# A nanobody against the helices of a chorismate mutase family protein

A cysteine lay exposed on a helix at the center of this site, with charged residues on either side and hydrophobic side chains running toward a methionine-rich loop. It belonged to a chorismate mutase family protein from the Terrabacteria group, shown here as what may be a single domain. Nothing was measured at the bench: every structure and effect below came from computation.

Target sequence: MPVGNTAPLEALRGELDRIDEQLLDIIRRRIECCVRIADHKRENGVPMMQPHRIGIVQQRAAEYGAAHHVDRDFLRRLYEVIIEETCRVEDLVIAGDIAFPATGGGSIPE

Starting nanobody: QVQLQESGGGLVQAGGSLRLSCAASGSLGFNYRMGWYRQAPGKQRELVAAIYSLGTIDYANSVKGRFTISRDNAANTVYLQMNSLKPEDTAVYYCNVKLSDDYLDSIDYWGQGTQVTVSS

Co-folded model of the target and the binder:
């Protein structure tokens, strides 16, 4: 009986690779959507001052985790990373020092 | 609600150094960015340095290598160490805290500003 049979493990690693590709693509698309929101705010001067809404998305992620057996603290920390990056991207867009590529698919410069 | 208090501005000769401090009172929550802006007479307010919630740091090109932003999380305080000061650094410096969510809904809190004057 082989110890450490790797054929089933390699199949599972392949499945994970496909999932990671989808995850990366979704993250890219999410960032592109946030760039479009930042452009809209810069172009239209719309102040979004809603203090009671801060943190709602992290809470919803935590509630999703509780309902679907994903660690709540993990999802909260994940959204902390995501929001840090989108906040940084917004600063760059609003400052006007960095132009993004054409809308609807552009990558963030840097 | 967040209150911000800057200190450390003043008059300094070119080539000198100043250290600005900004203490935040109140709850900052999860996703906040602390930063320093400056506004010289007749110019637009510009972001000078930012430190983001997980520690990423960005600087304006005009201050890279001369200015250092840092944060004391326990004291909710951000610092701006300004070395090799030039007359063009003369401005009112504003502390800013930005709270954001993933829809880019945000709230900005501003300090009253502290004057930095660099004489030739």
């Amino acid at each position: 009986m082989p110890v450490g049979n790797t054929a089933p493990l390699e199949a599972l690693r392949g499945e994970l690779d496909r999932i990671d590709e989808q995850l990366l693509d979704i993250i890219r698309r999410r960032i592109e959507c946030c760039v479009r929101i930042a452009d809209h705010k810069r172009e239209n001067g719309v102040p979004m001052m809603q203090p009671h809404r801060i943190g709602i998305v992290q809470q919803r992620a935590a509630e999703y985790g509780a309902a679907h057996h994903v660690d709540r603290d993990f999802l909260r920390r994940l959204y902390e990373v995501i929001i840090e990056e989108t906040c940084r991207v917004e600063d760059l867009v609003i400052a006007g020092d960095i132009a993004f590529p054409a809308t609807g698919g552009g990558s963030i410069p840097e | 609600q967040v209150q911000l208090q800057e200190s450390g501005g003043g008059l300094v000769q070119a080539g000198g150094s100043l250290r600005l401090s900004c203490a935040a009172s109140g709850s900052l929550g999860f996703n906040y960015r602390m930063g320093w802006y400056r506004q010289a007479p007749g110019k637009q307010r510009e972001l000078v340095a930012a430190i983001y919630s997980l520690g990423t740091i960005d600087y304006a090109n005009s201050v890279k290598g001369r200015f250092t932003i840092s944060r004391d999380n326990a004291a909710n305080t951000v610092y701006l160490q300004m070395n090799s000061l030039k007359p063009e650094d003369t401005a009112v410096y504003y502390c800013n805290v930005k709270l954001s969510d993933d829809y880019l809904d945000s709230i900005d809190y501003w300090g009253q500003g502290t004057q930095v004057t660099v004489s030739s």

Residues are numbered sequentially along each chain, without an antibody numbering scheme. All replacements were in the nanobody, and each mutant was compared with the parent sequence, the best design up to that point.

## Arg33→Leu, Asp58→Gln and Asp102→Pro

This mutant was computed to be strongly unfavorable. In the parent sequence, Arg33 (CDR1), Asp58 (CDR2) and Asp102 (CDR3) formed salt bridges with target Asp91, Arg88 and Arg30, respectively. None of the new side chains was charged, and proline also restricts a loop's backbone. No reliable complex emerged, so the cause remained open.

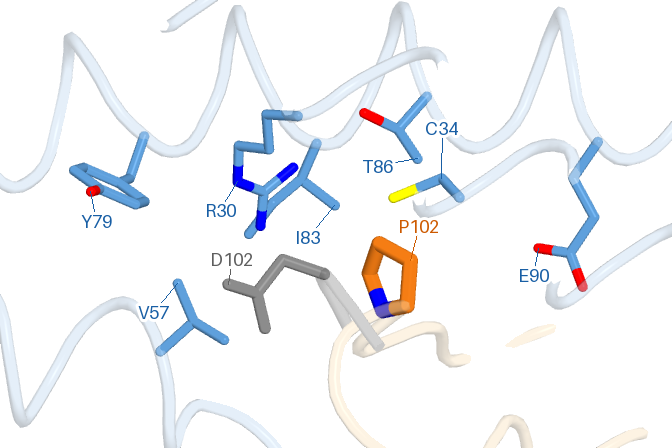
Asp102→Pro near target Arg30, Val57 and Ile83, with the old side chain gray, the new one orange and target residues blue. Throughout, dashed lines are the polar contacts of just the one model drawn; the description keeps to bonds found in a majority of the models.

## Asn31→Leu and Lys98→Thr

The predicted effect of this pair was large and negative. Asn31 in CDR1 had hydrogen-bonded to target Gln58 and the backbone of Glu80, while Lys98 in CDR3 had paired with target Glu90 and Asp91. Leucine has no polar tip, and threonine is short and neutral. Either loss could have mattered, but the mutant's position was too uncertain to tell.

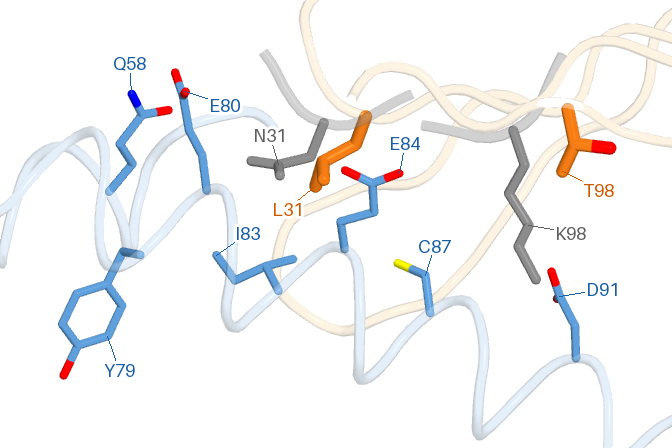
Asn31→Leu and Lys98→Thr with target Gln58, Glu80, Ile83 and Asp91.

## Asp58→Gly and Leu104→His

These replacements were computed to be roughly neutral. Glycine gave up the salt bridge to target Arg88. Leu104 in CDR3 had nestled against target Cys34, Ile37, Thr86 and Glu90, whereas histidine kept only Ile37. The nanobody shifted, and its Asp102 lost target Arg30 and Ile83. The contacts did not explain why these losses cost so little.

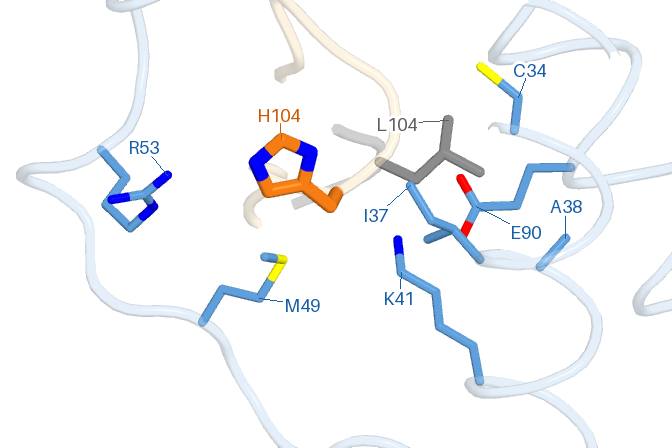
Leu104→His among target Cys34, Ile37, Lys41 and Glu90.

## Gly55→Arg and Ile107→Val

A strongly unfavorable result was computed here, with no dependable binding geometry. Gly55 in CDR2 had hydrogen-bonded through its backbone to target Glu84, and Ile107 in CDR3 had rested on target Met49 and Pro51. Valine only trims isoleucine, whereas arginine adds bulk and restricts the backbone angles open to glycine, making it the likelier cause.

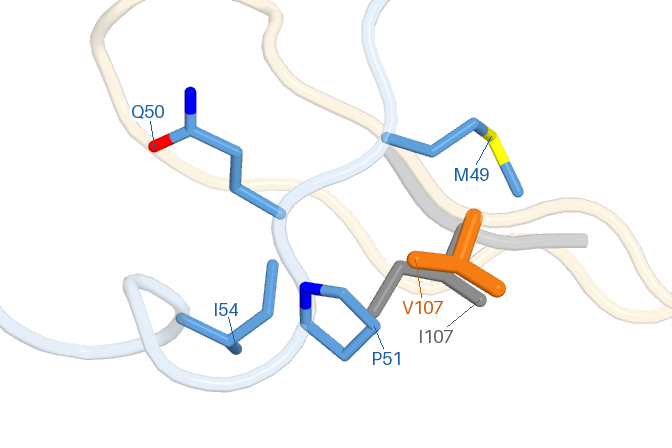
Ile107→Val beside target Met49, Pro51 and Ile54.

## Asn31→Ser, Ser53→Gly and Leu104→Ile

Together these had a large negative predicted effect, and the nanobody could not be placed with confidence. Ser53 in CDR2 had only grazed the target. Serine at 31 may have been too short for asparagine's hydrogen bonds, while isoleucine, which branches nearer the backbone than leucine, may have fitted poorly against target Cys34 and Ile37.

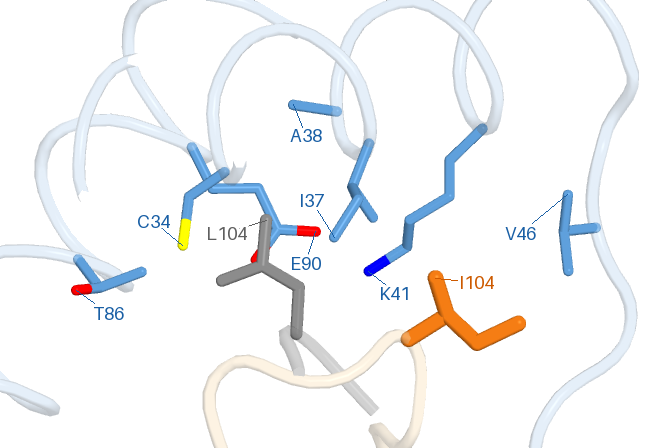
Leu104→Ile near target Cys34, Ile37 and Thr86.

## Leu54→Ile and Tyr103→Ala

The mutant was computed to be highly unfavorable. Leu54 in CDR2 had lain against target Glu80, Val81 and Glu84, with a backbone hydrogen bond to Glu84. Tyr103 in CDR3 had made little contact. Altered branching at 54 or lost support within CDR3 could have been responsible, but no trustworthy complex was available to distinguish them.

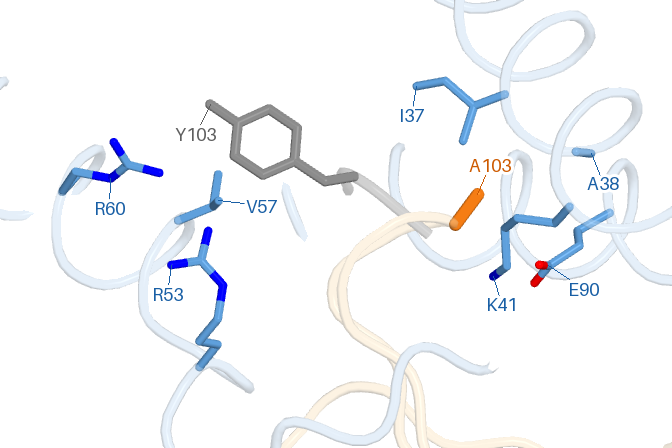
Tyr103→Ala, laid onto the parent's pose, near target Ile37, Arg53 and Arg60.

## Asn31→Ile, Ser100→Tyr and Asp102→Tyr

The predicted effect was negative. The replacements removed the polar groups that had reached target Gln58 and Arg30, and put aromatic rings into CDR3 where smaller side chains had met target Cys87, Val57 and Ile83. Crowding was plausible, although the mutant's placement remained unresolved.

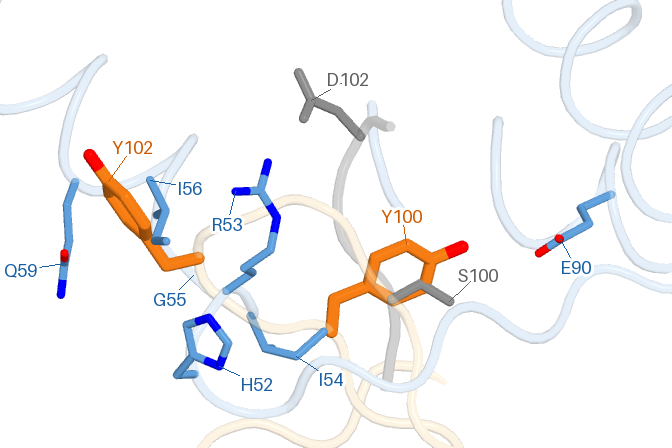
Asp102→Tyr and Ser100→Tyr, laid onto the parent's pose, with target Arg53, Ile54, Gly55 and Glu90.

## Asp101→Asn and Asp102→Ile

This CDR3 pair was computed to be favorable and was carried into a new parent sequence. Asp101 had scarcely reached the target, whereas asparagine settled against target Met49. Ile102 gave up the salt bridge to target Arg30 but hydrogen-bonded to it through the backbone, and added Tyr79 to the packing on Val57 and Ile83. Nanobody Thr56 also gained a backbone hydrogen bond to target Glu84.

Burying a carboxylate costs it its surrounding water, so an aliphatic side chain probably suited this largely hydrophobic spot better. The asparagine may have contributed too.

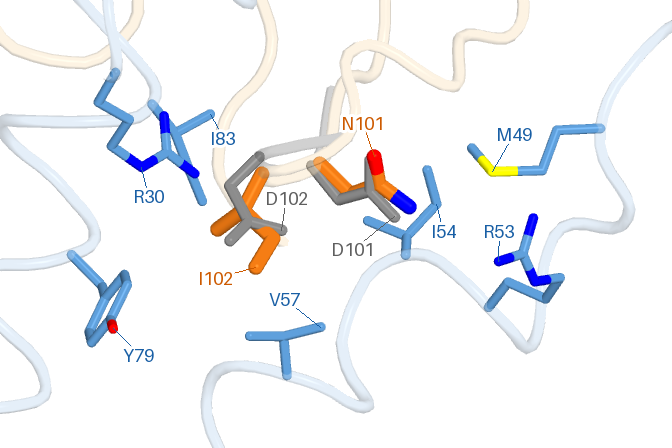
Asp102→Ile and Asp101→Asn with target Arg30, Met49, Val57, Tyr79 and Ile83.

## Arg33→Asn and Leu99→Gly

These replacements were computed to be very unfavorable, leaving no credible docked arrangement. Asparagine could not reproduce the salt bridge from Arg33 to target Asp91. Leu99 had no persistent target contact in this parent sequence, but glycine may have loosened CDR3.

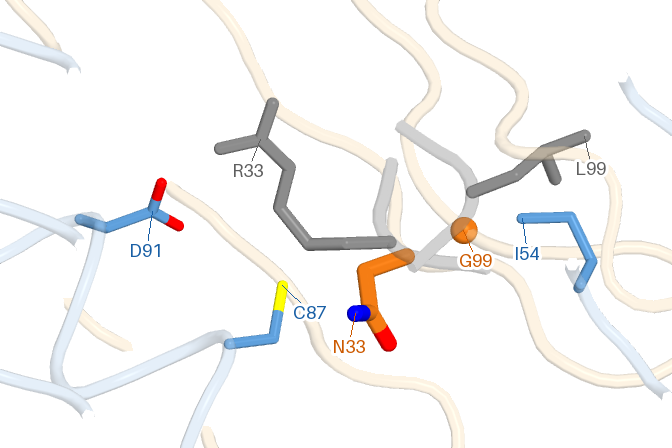
Arg33→Asn and Leu99→Gly, laid onto the parent's pose, near target Ile54, Cys87 and Asp91.

## Asn31→Lys, Ser100→Tyr and Ile102→Asp

For this combination the predicted effect was negative. Lys31 hydrogen-bonded to target Gln58, and Tyr100 covered target Ile83 as well as Cys87. The restored Asp102 left target Arg30 and Tyr79 and bonded to the target backbone from Gly55 to Gln58. Meanwhile, nanobody Gly55 and Thr56 lost their backbone hydrogen bonds to target Glu84. The new contacts apparently did not make up for those surrendered.

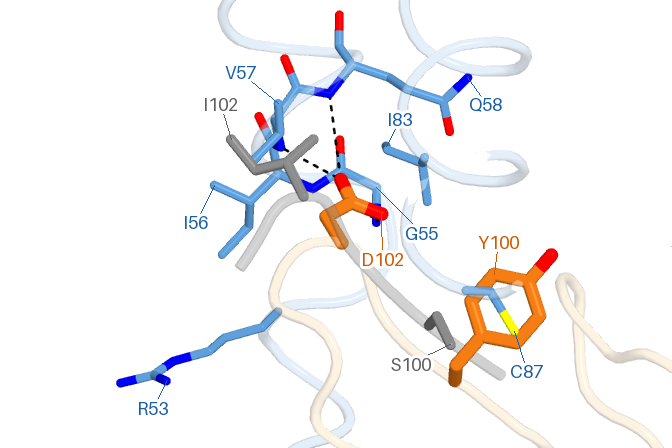
Ile102→Asp and Ser100→Tyr with target Gly55, Val57, Gln58, Ile83 and Cys87.

## Ser53→Tyr, Leu54→Arg and Tyr103→Glu

This mutant was computed to be strongly unfavorable. Tyr53 remained marginal, and Glu103 gained a salt bridge with target Arg60. Arg54 kept target Val81 and Glu84 but lost Glu80, and nanobody Thr56 stopped hydrogen-bonding to Glu84. Disturbing CDR2 may have outweighed the new charge pair.

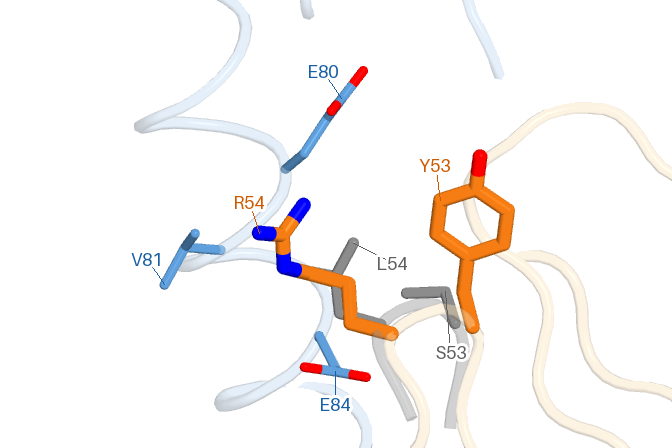
Leu54→Arg and Ser53→Tyr beside target Glu80, Val81 and Glu84.

## Ser100→Met and Tyr103→Arg

The pair had a positive predicted effect, and both replacements joined the parent sequence. Serine had touched only target Cys87, while methionine spread across Ile83, Thr86, Cys87 and Glu90. Its flexible chain plausibly followed the helix more easily than the tyrosine tried earlier. Nanobody Ile102 also gained packing on target Arg30 and Ile82.

Arg103 leaned on target Val57, although its charge lay near target Arg60, and nanobody Asp105 lost its salt bridge to target Arg53. Added packing seemed to outweigh these electrostatic costs.

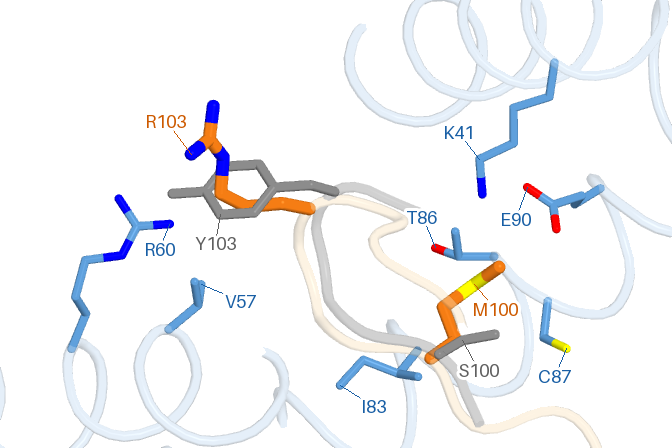
Ser100→Met and Tyr103→Arg with target Val57, Arg60, Ile83, Thr86 and Cys87.

## Asp58→Asn, Ser106→Tyr and Ile107→Val

The computed result was favorable, and all three were kept in the parent sequence. Ser106 in CDR3 had hydrogen-bonded to target Lys41. Tyrosine instead lay along the target's loop, packing on Pro47 and Met48 and hydrogen-bonding to the backbone of Val46, Met48 and Met49. A ring with a hydroxyl suits such a mix of nonpolar surface and exposed backbone, and was the likeliest source of the gain.

Val107 retained target Pro51 and Ile54 but released Met49. Asn58 lost the salt bridge to target Arg88, which again appeared dispensable.

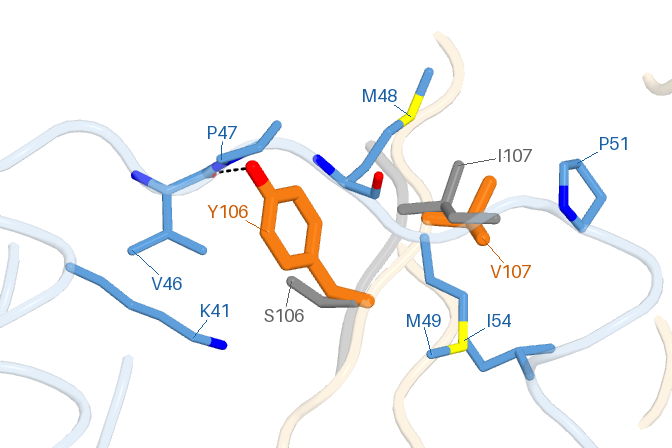
Ser106→Tyr and Ile107→Val along target Val46, Pro47, Met48, Met49, Pro51 and Ile54.

## Arg33→Lys, Ile102→Met and Leu104→Tyr

A large negative effect was predicted. Lys33 preserved the salt bridge to target Asp91 but no longer packed against it. Met102 traded packing on target Arg30 and Ile82 for Val57, Gln58 and Ala61. Tyr104 reached target Ala38 and Cys87 but lost Ile37 and the backbone bond to Lys41. The backbone bonds from nanobody Gly55 and Thr56 to target Glu84 also disappeared, suggesting that the replacements had unsettled the wider interface.

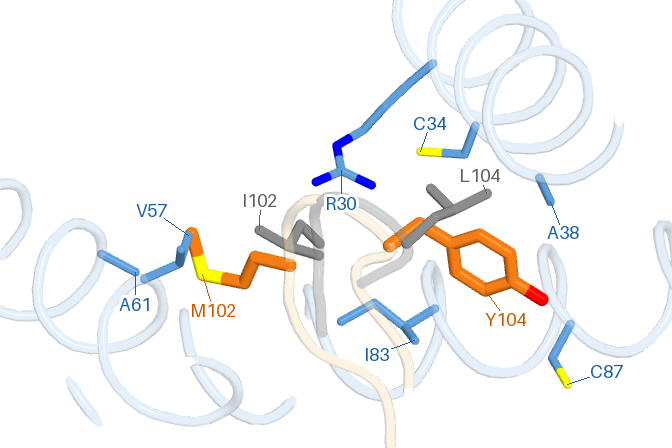
Ile102→Met and Leu104→Tyr with target Arg30, Cys34, Ala38, Val57 and Cys87.

## Phe30→Tyr and Tyr52→Trp

These aromatic replacements were computed to be unfavorable. Position 30 in CDR1 moved from target Gln58 to Glu80. Tyr52 in CDR2 had spanned target Glu84, Cys87, Arg88 and Asp91, hydrogen-bonding to the last. Tryptophan gained Ile83 but lost Arg88 and Asp91, and nanobody Arg33 lost packing on target Cys87 and Asp91. Tyrosine's size and hydroxyl probably suited this spot better.

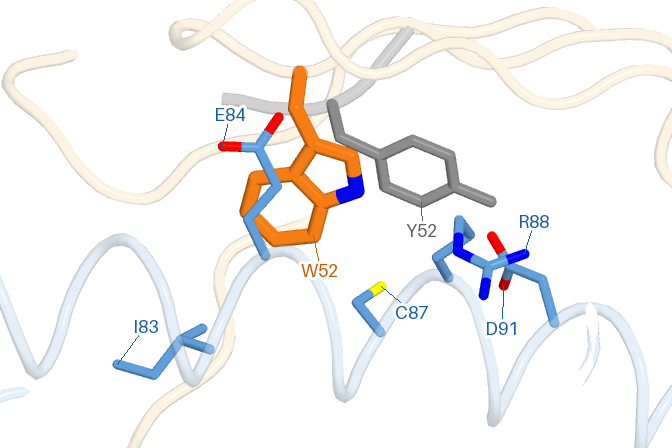
Tyr52→Trp against target Ile83, Glu84, Cys87, Arg88 and Asp91.

## Leu104→Val and Asp105→Glu

Here the predicted effect was strongly negative. Val104 kept target Cys34 and Ile37 but exchanged Thr86 for Ala38, while Glu105 in CDR3 touched target Met49 as aspartate had. Elsewhere, nanobody Lys98 lost its salt bridge to target Glu90, and nanobody Gly55 and Thr56 lost their backbone bonds to target Glu84. The shorter valine may have changed how the whole nanobody sat.

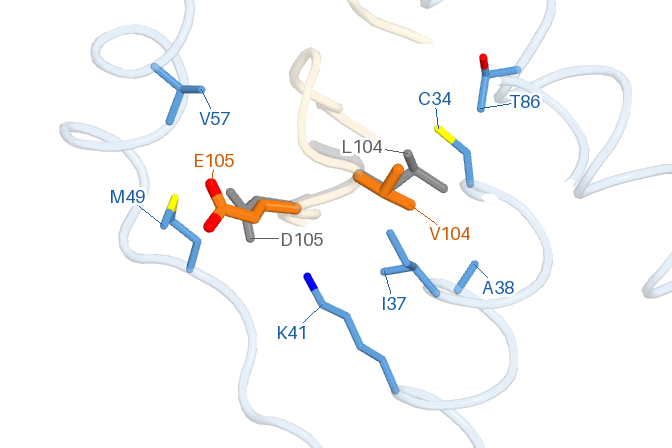
Leu104→Val and Asp105→Glu near target Cys34, Ile37, Ala38, Met49 and Thr86.

## The resulting design

The best design carried Asp58→Asn, Ser100→Met, Asp101→Asn, Asp102→Ile, Tyr103→Arg, Ser106→Tyr and Ile107→Val. It was computed to be far more favorable than the starting nanobody, with a confidently modelled interface.

Final nanobody: QVQLQESGGGLVQAGGSLRLSCAASGSLGFNYRMGWYRQAPGKQRELVAAIYSLGTINYANSVKGRFTISRDNAANTVYLQMNSLKPEDTAVYYCNVKLMNIRLDYVDYWGQGTQVTVSS

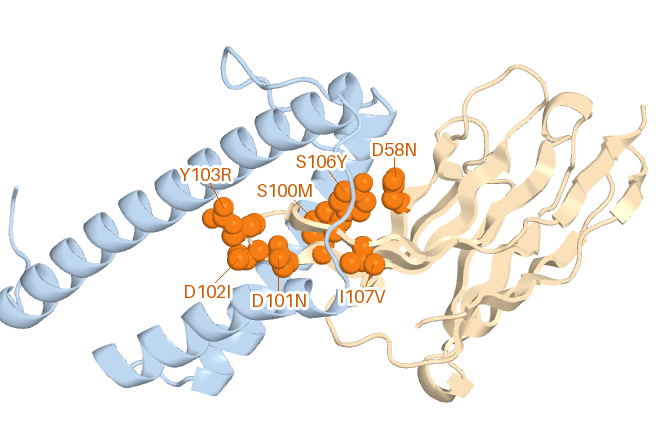
The final complex, with the target pale blue, the nanobody pale orange and side chains that differ from the start as orange spheres.

## What the target asked of a binder

Because replacements always came in groups, these preferences are inferences. In CDR3, the predictions favored nonpolar packing: flexible Met100 over target Ile83, Thr86 and Cys87, aliphatic Ile102 against target Tyr79, Ile82 and Ile83, and Leu104 against target Cys34, Ile37 and Thr86. They also favored neutral Asn101 and a tyrosine at 106 that could both pack on and hydrogen-bond to the target's loop.

Along the acidic helix, the predictions favored keeping nanobody Arg33 and Tyr52 at target Asp91, Lys98 at target Glu90 and Asp91, and the Leu54–Gly55–Thr56 turn around target Glu84. Backbone hydrogen bonds from that turn were lost in several unfavorable mutants. Salt bridges to target Arg30, Arg53 and Arg88 appeared expendable.

The predictions argued against reshaping that turn, placing aspartate at 102, or putting larger rings at 52 or tyrosine at 100. At 104, mutants with isoleucine, valine or tyrosine fared badly, and the one with histidine merely broke even in a shifted pose.